The target is a PH domain-containing protein from a Cytophagales bacterium. Its binding site is a patch of beta sheet with exposed aromatic side chains and a glutamate, bordered by loops.

Target sequence: MNSAIAVILHSLMSQLYTFILDFRGGTYTTQVTAPDMEASLSVWLDQLALEMGQIQDMGPMTVGEIKEQLITEKTHTPVALQGLSNVWYVYLSTRQGFSELHIVSTLTG

Starting minibinder, 75 residues: SEDNADVEYRWTLLRSKDGEVFVSVRLLDGADPARFDLDGFIERIVRRYDLEDYEADPETSGNSSIIRFRKIADA

Computed backbone of the complex, before any changes:
């Protein structure tokens, strides 16, 4: 196997993660591909920034607050839920209230 | 005891693998946060779910509250 094929195959060893966000009474669900749950946070935040106009009352300030808590300062870290496989939970503080996030590792399909 | 019967709200309870409990409360549209007895609500949750050995750390932001329960280490 040549080096270019090996690099392509390694970059394809990613998992699908489903993010379920509760924000201000709405539920917003999307999926991202990442090598692990921790890496999925950055990928999801990039996607959230692109899609925030589809989420009522969500703007750049709120996305920035979420990024600060999950990535920059890591004051809020997803925790695995008891009795469940591949499910994590974290709550997030925003100027517009708390938001709750569930992350699920899903099979590719 | 106060049961918050005159305030509309929803709540959830989640348990983490590391032994924490997260309880979220959201007041429904039109509810006045000043009329919600959070301390009474926490007391009822503690009794119903046997959380007397946990320390409650509530936070409130507008019409939402999150209570993080952490087990108190045995003396």

All structures and binding effects here are computed, not measured, and may not hold in reality. Each step makes one or more substitutions in the baseline, the best binder so far.

## Step 1: Reversing a loop charge

Changing binder Lys17 to Glu leaves predicted binding essentially unchanged. Either loop residue makes a backbone hydrogen bond with target Ala80 and rests against Ala80, Leu81 and Gln82, while a hydrogen bond to the target backbone moves from Leu84 to Gly83. Charge seems to matter little here, and the baseline keeps Lys17.

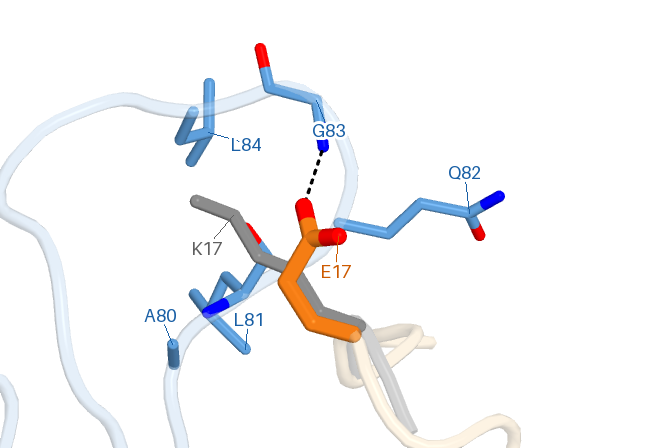
Binder Lys17 (gray) to Glu (orange), with target residues Ala80 through Leu84 in blue. Only one of the repeated predictions is pictured each time, with dashes for its possible hydrogen bonds; some don't hold up in repeat predictions, and the text doesn't count them.

## Step 2: Positions 15, 17, 61 and 65

Together, Arg15 to Asn, Lys17 to Asn, Ser61 to Glu and Ser65 to Leu greatly reduce predicted binding. The backbone hydrogen bonds to target Ala80 and Gln82 survive, but binder Asn17 loses contact with target Leu81, Gln82 and Leu84. Binder Glu61 gains contact with target Gly97, and position 65 remains peripheral. No single substitution can be blamed, and all are dropped.

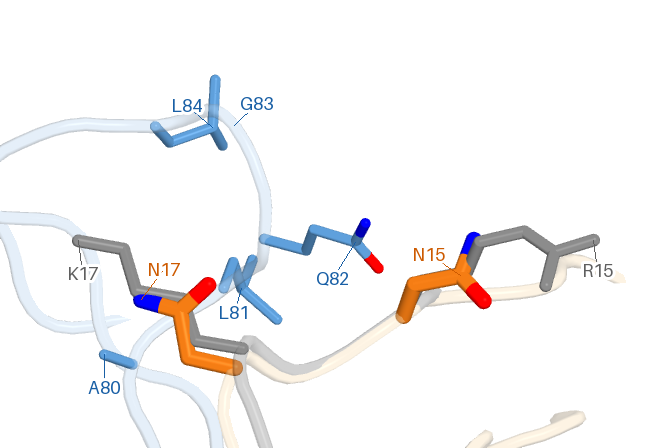
Binder Lys17 to Asn and Arg15 to Asn, beside target Ala80 through Leu84.

## Step 3: Tryptophan at 66

Ile66 to Trp, on the binder's fourth strand, is strongly disfavored by the calculation. Isoleucine nestles among target Tyr91, Phe98 and Glu100. Tryptophan adds a hydrogen bond to target Tyr89 but loses Glu100, and binder Phe22 loses contact with target Tyr91. The large ring probably crowds a snug patch, and Ile66 stays.

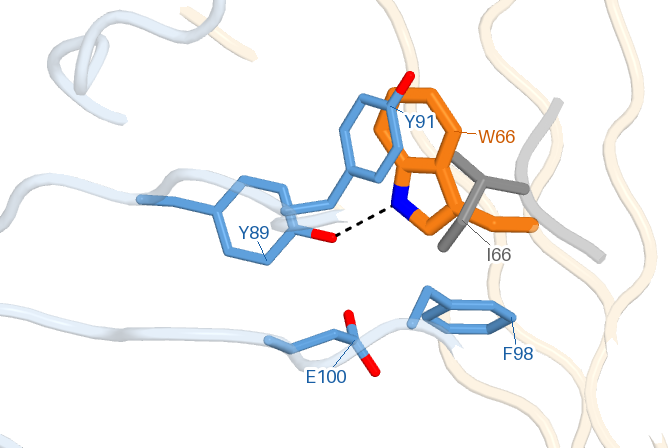
Binder Ile66 to Trp, with target Tyr89, Tyr91, Phe98 and Glu100.

## Step 4: Positions 16, 17, 24 and 66

A binder with Ser16 to Phe, Lys17 to Val, Ser24 to Arg and Ile66 to Leu underperforms badly in silico and is discarded. It cannot be placed reliably on the target, so its contacts are unknown. In the baseline, Ser16 touches target Val79 and Ser24 hydrogen bonds to target Glu100, and much larger residues may not fit those spaces.

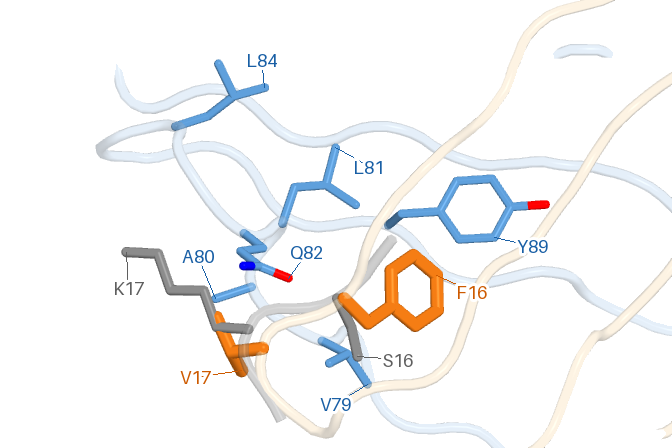
Binder Lys17 to Val and Ser16 to Phe, near target Val79 through Gln82 and Tyr89.

## Step 5: Positions 14, 24, 60 and 64

With Leu14 to Pro, Ser24 to Gly, Thr60 to Ile and Ser64 to Asp, predicted binding is sharply reduced. No dependable binding mode emerges, leaving only general chemistry as a guide. Proline and glycine tend to destabilize strands, and glycine also lacks the hydroxyl that binder Ser24 offers target Glu100. The baseline stands.

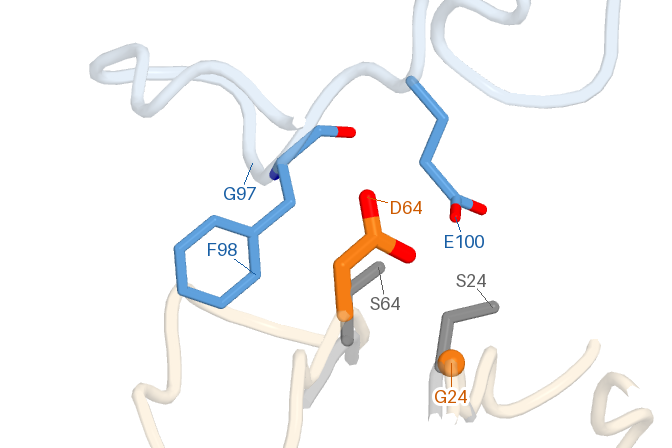
Binder Ser64 to Asp and Ser24 to Gly, overlaid on the earlier pose, with target Gly97, Phe98 and Glu100.

## Step 6: Positions 16, 22, 64 and 65

The calculation heavily disfavors the combination of Ser16 to Thr, Phe22 to Gln, Ser64 to Pro and Ser65 to Ala. Again the complex is too uncertain to interpret. Binder Phe22 normally lies against target Val79, Tyr89 and Tyr91, so losing its ring could hurt, as could a proline in the fourth strand. None is kept.

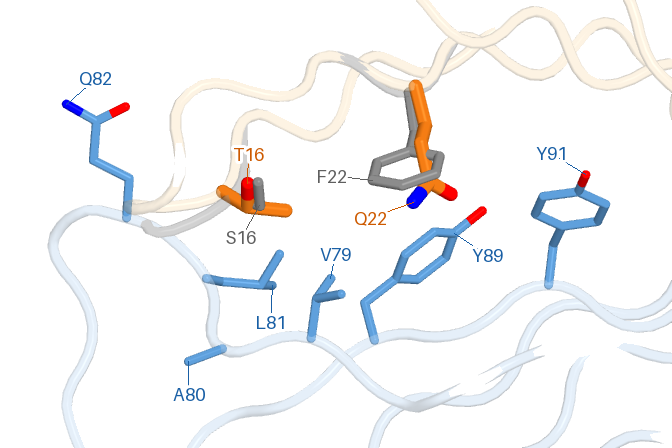
Binder Phe22 to Gln and Ser16 to Thr, overlaid on the earlier pose, near target Val79, Tyr89 and Tyr91.

## Step 7: Glutamine at 64

Ser64 to Gln improves predicted binding. This fourth-strand binder residue keeps its contact with target Phe98 and gains a hydrogen bond to target Glu100. The longer side chain plausibly brings its amide within reach of a carboxylate that serine misses. Gln64 joins the baseline.

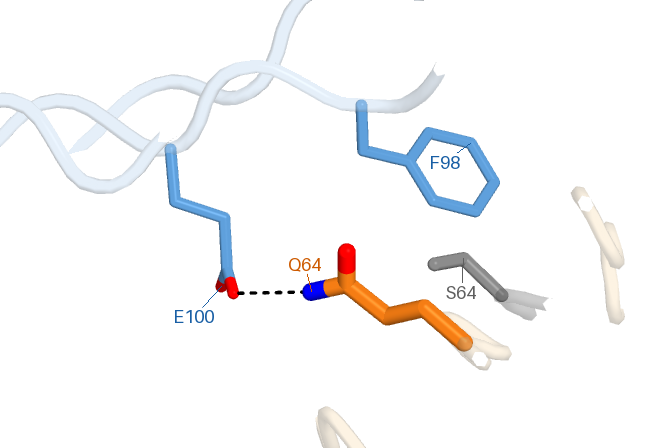
Binder Ser64 to Gln, with target Phe98 and Glu100.

## Step 8: Positions 15, 24, 60 and 64

Combining Arg15 to Ser, Ser24 to Asn, Thr60 to Phe and Gln64 to Trp greatly reduces predicted binding. Binder Asn24 still hydrogen bonds to target Glu100, but Trp64 only leans against it, and binder Ile66 loses touch with it. Binder Ser15 keeps just the backbone bond to target Gln82. Disruption around the glutamate may contribute, though nothing isolates it, and the set is dropped.

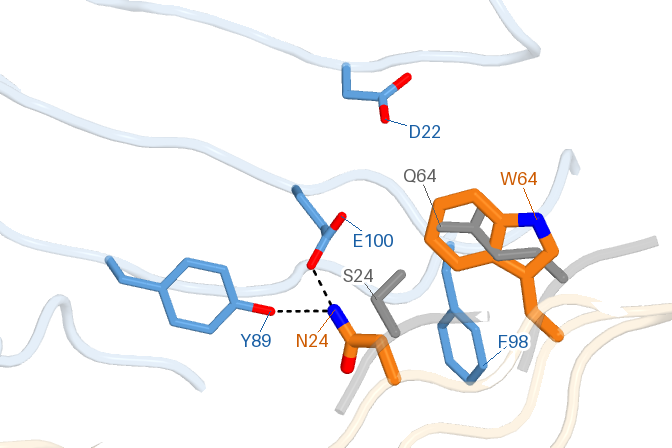
Binder Gln64 to Trp and Ser24 to Asn, with target Asp22, Tyr89, Phe98 and Glu100.

## Step 9: Tryptophan at 22

Phe22 to Trp, on the binder's second strand, underperforms in silico by a wide margin. Both rings meet target Tyr89 and Tyr91, but target Glu100 loses its hydrogen bond from binder Gln64 and its contact with binder Ile66. The bulkier ring may shift how the whole sheet sits. Phe22 remains.

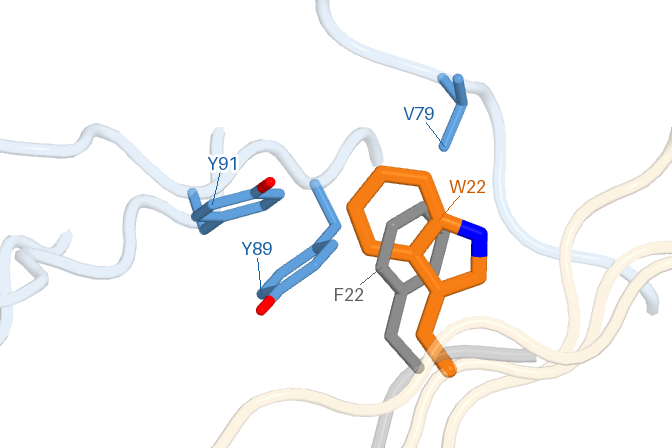
Binder Phe22 to Trp, with target Val79, Tyr89 and Tyr91.

## Step 10: Alanine at 17

Predicted binding is about the same after Lys17 to Ala. Alanine gives up contact with target Leu81 and Gln82 yet retains the backbone hydrogen bond to Ala80. Along with step 1, this suggests that the binder loop contributes mainly through its backbone here. The baseline does not change.

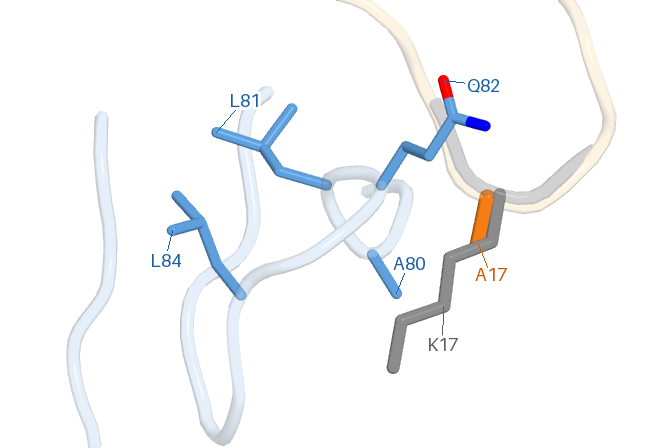
Binder Lys17 to Ala, beside target Ala80, Leu81, Gln82 and Leu84.

## Step 11: Leucine at 16

On the binder's first strand, Ser16 to Leu is strongly disfavored by the calculation. Serine touches target Val79, while leucine also reaches Tyr89. Other contacts rearrange: binder Lys17 loses target Leu81, binder Ile66 loses target Glu100, and binder Gln64 switches its hydrogen bond from Glu100 to the target Phe98 backbone. The extra bulk seems to nudge the binder out of place, and Ser16 stays.

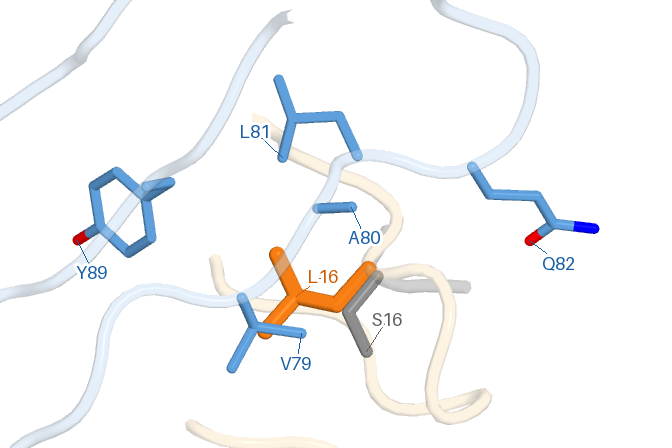
Binder Ser16 to Leu, with target Val79 through Gln82 and Tyr89.

## Step 12: Positions 14, 17, 22 and 64

Leu14 to Tyr, Lys17 to Ile, Phe22 to Met and Gln64 to Phe together reduce predicted binding sharply. Binder Tyr14 gains a hydrogen bond to target His102, and binder Arg26 forms a salt bridge with target Glu100. However, the binder loses its ring at 22, along with Gln64's hydrogen bond and Ile66's contact to that glutamate. These losses may outweigh the gains, and the set is rejected.

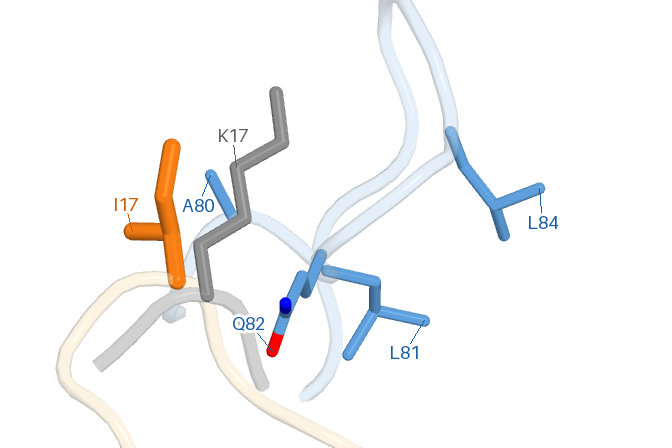
Binder Lys17 to Ile, beside target Ala80, Leu81, Gln82 and Leu84.

## Step 13: Lysine at 24

Ser24 to Lys, on the binder's second strand, underperforms severely in silico. Lysine replaces serine's hydrogen bond to target Glu100 with a salt bridge. Meanwhile, binder Gln64 and Ile66 lose their hold on that glutamate, and binder Leu14 parts from target Leu81. The charges match, but the long side chain apparently displaces its neighbors. Ser24 is retained.

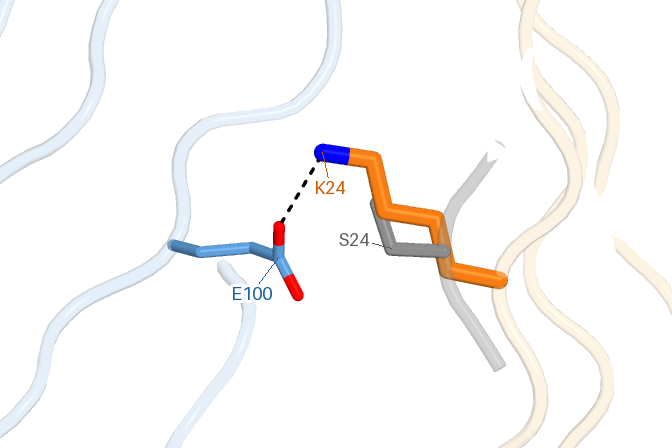
Binder Ser24 to Lys, with target Glu100.

## Step 14: Lysine at 61

Ser61 to Lys is favored by the calculation. On the binder's third strand, serine contacts only target Phe98. Lysine also lies along target Ser93 and Gly97, and hydrogen bonds to Ser93 and the Thr94 backbone. This edge of the site seems to have room for a long carbon chain tipped with a hydrogen bond donor. Lys61 enters the baseline.

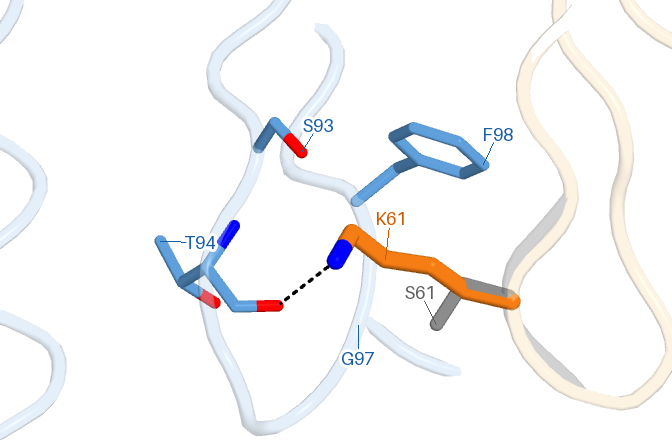
Binder Ser61 to Lys, with target Ser93, Thr94, Gly97 and Phe98.

## Step 15: Positions 14, 28, 66 and 68

A binder with Leu14 to Asn, Leu28 to Ala, Ile66 to Met and Arg68 to Val outperforms the baseline in silico. Asn14 stays against target Tyr89 and trades contact with target Leu81 for a hydrogen bond to His102. Flexible Met66 preserves isoleucine's contacts, Val68 newly meets target Tyr91, and loop position 28 has no consistent target contact either way.

Elsewhere, binder Thr12 gains a hydrogen bond to target Glu100, and binder Arg26 reaches target Arg24 and Gly25, while some links to target Val79, Ser93 and Thr94 disappear. Better coverage of the target sheet may explain the gain, but the credit belongs to the group, and all four carry forward.

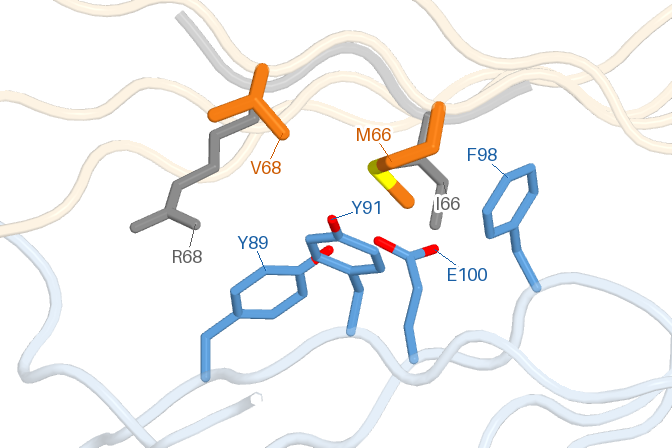
Binder Ile66 to Met and Arg68 to Val, with target Tyr89, Tyr91, Phe98 and Glu100.

## Step 16: Tyrosine at 22

Binder Phe22 to Tyr leaves predicted binding effectively unchanged. Either ring sits against target Tyr89 and Tyr91, and the added hydroxyl finds no new target partner. A ring of this size appears to fit with or without it. The baseline keeps Phe22.

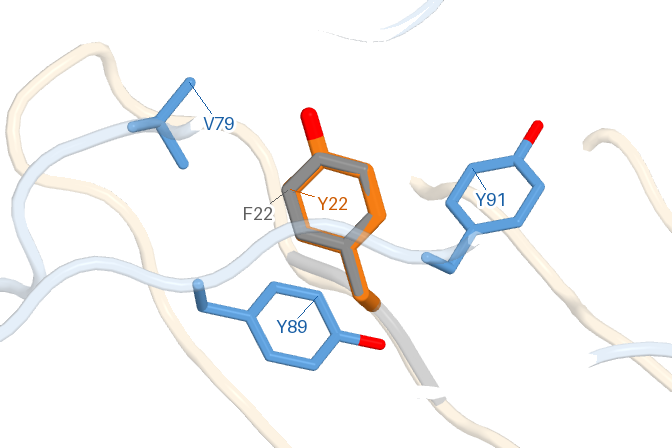
Binder Phe22 to Tyr, with target Val79, Tyr89 and Tyr91.

## What this target wants

The best design comes from step 15 and carries Leu14 to Asn, Leu28 to Ala, Ser61 to Lys, Ser64 to Gln, Ile66 to Met and Arg68 to Val. Its predicted binding is greatly improved over the start, and its interface is modelled with confidence.

Final sequence: SEDNADVEYRWTLNRSKDGEVFVSVRLADGADPARFDLDGFIERIVRRYDLEDYEADPETKGNQSMIVFRKIADA

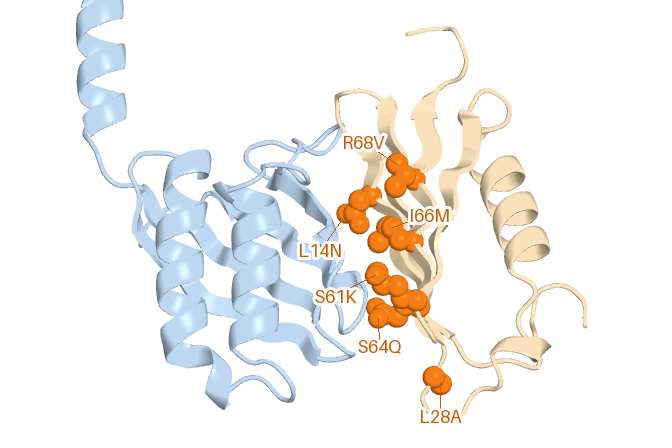
The final complex, with the target pale blue, the binder pale orange and side chains that differ from the start as orange spheres.

The predictions favor a binder that covers target Tyr89, Tyr91 and Phe98 with moderately sized, largely nonpolar side chains: Phe or Tyr at 22, and Met or Ile at 66. Binder Val68 and Asn14 border this core, though their benefit is seen only as part of a group. Binder positions 15 and 17 hold the target loop at Gln82 and Ala80 through backbone hydrogen bonds, and 17 accepts Lys, Glu or Ala.

Around target Glu100, the calculation prefers neutral hydrogen bond donors, with a small Ser at binder position 24 and Gln at 64. In the final model, that glutamine bonds to the target Phe98 backbone instead, while binder Thr12 and Ser24 engage the glutamate. Position 61 favors a lysine long enough to reach target Ser93.

The main thing to avoid is extra bulk within the interface. Leu at binder position 16, Lys at 24 and Trp at 22 or 66 each greatly reduce predicted binding on their own, and each costs contacts elsewhere. The predictions favor new interactions that leave the fit across the target's aromatic patch and glutamate intact.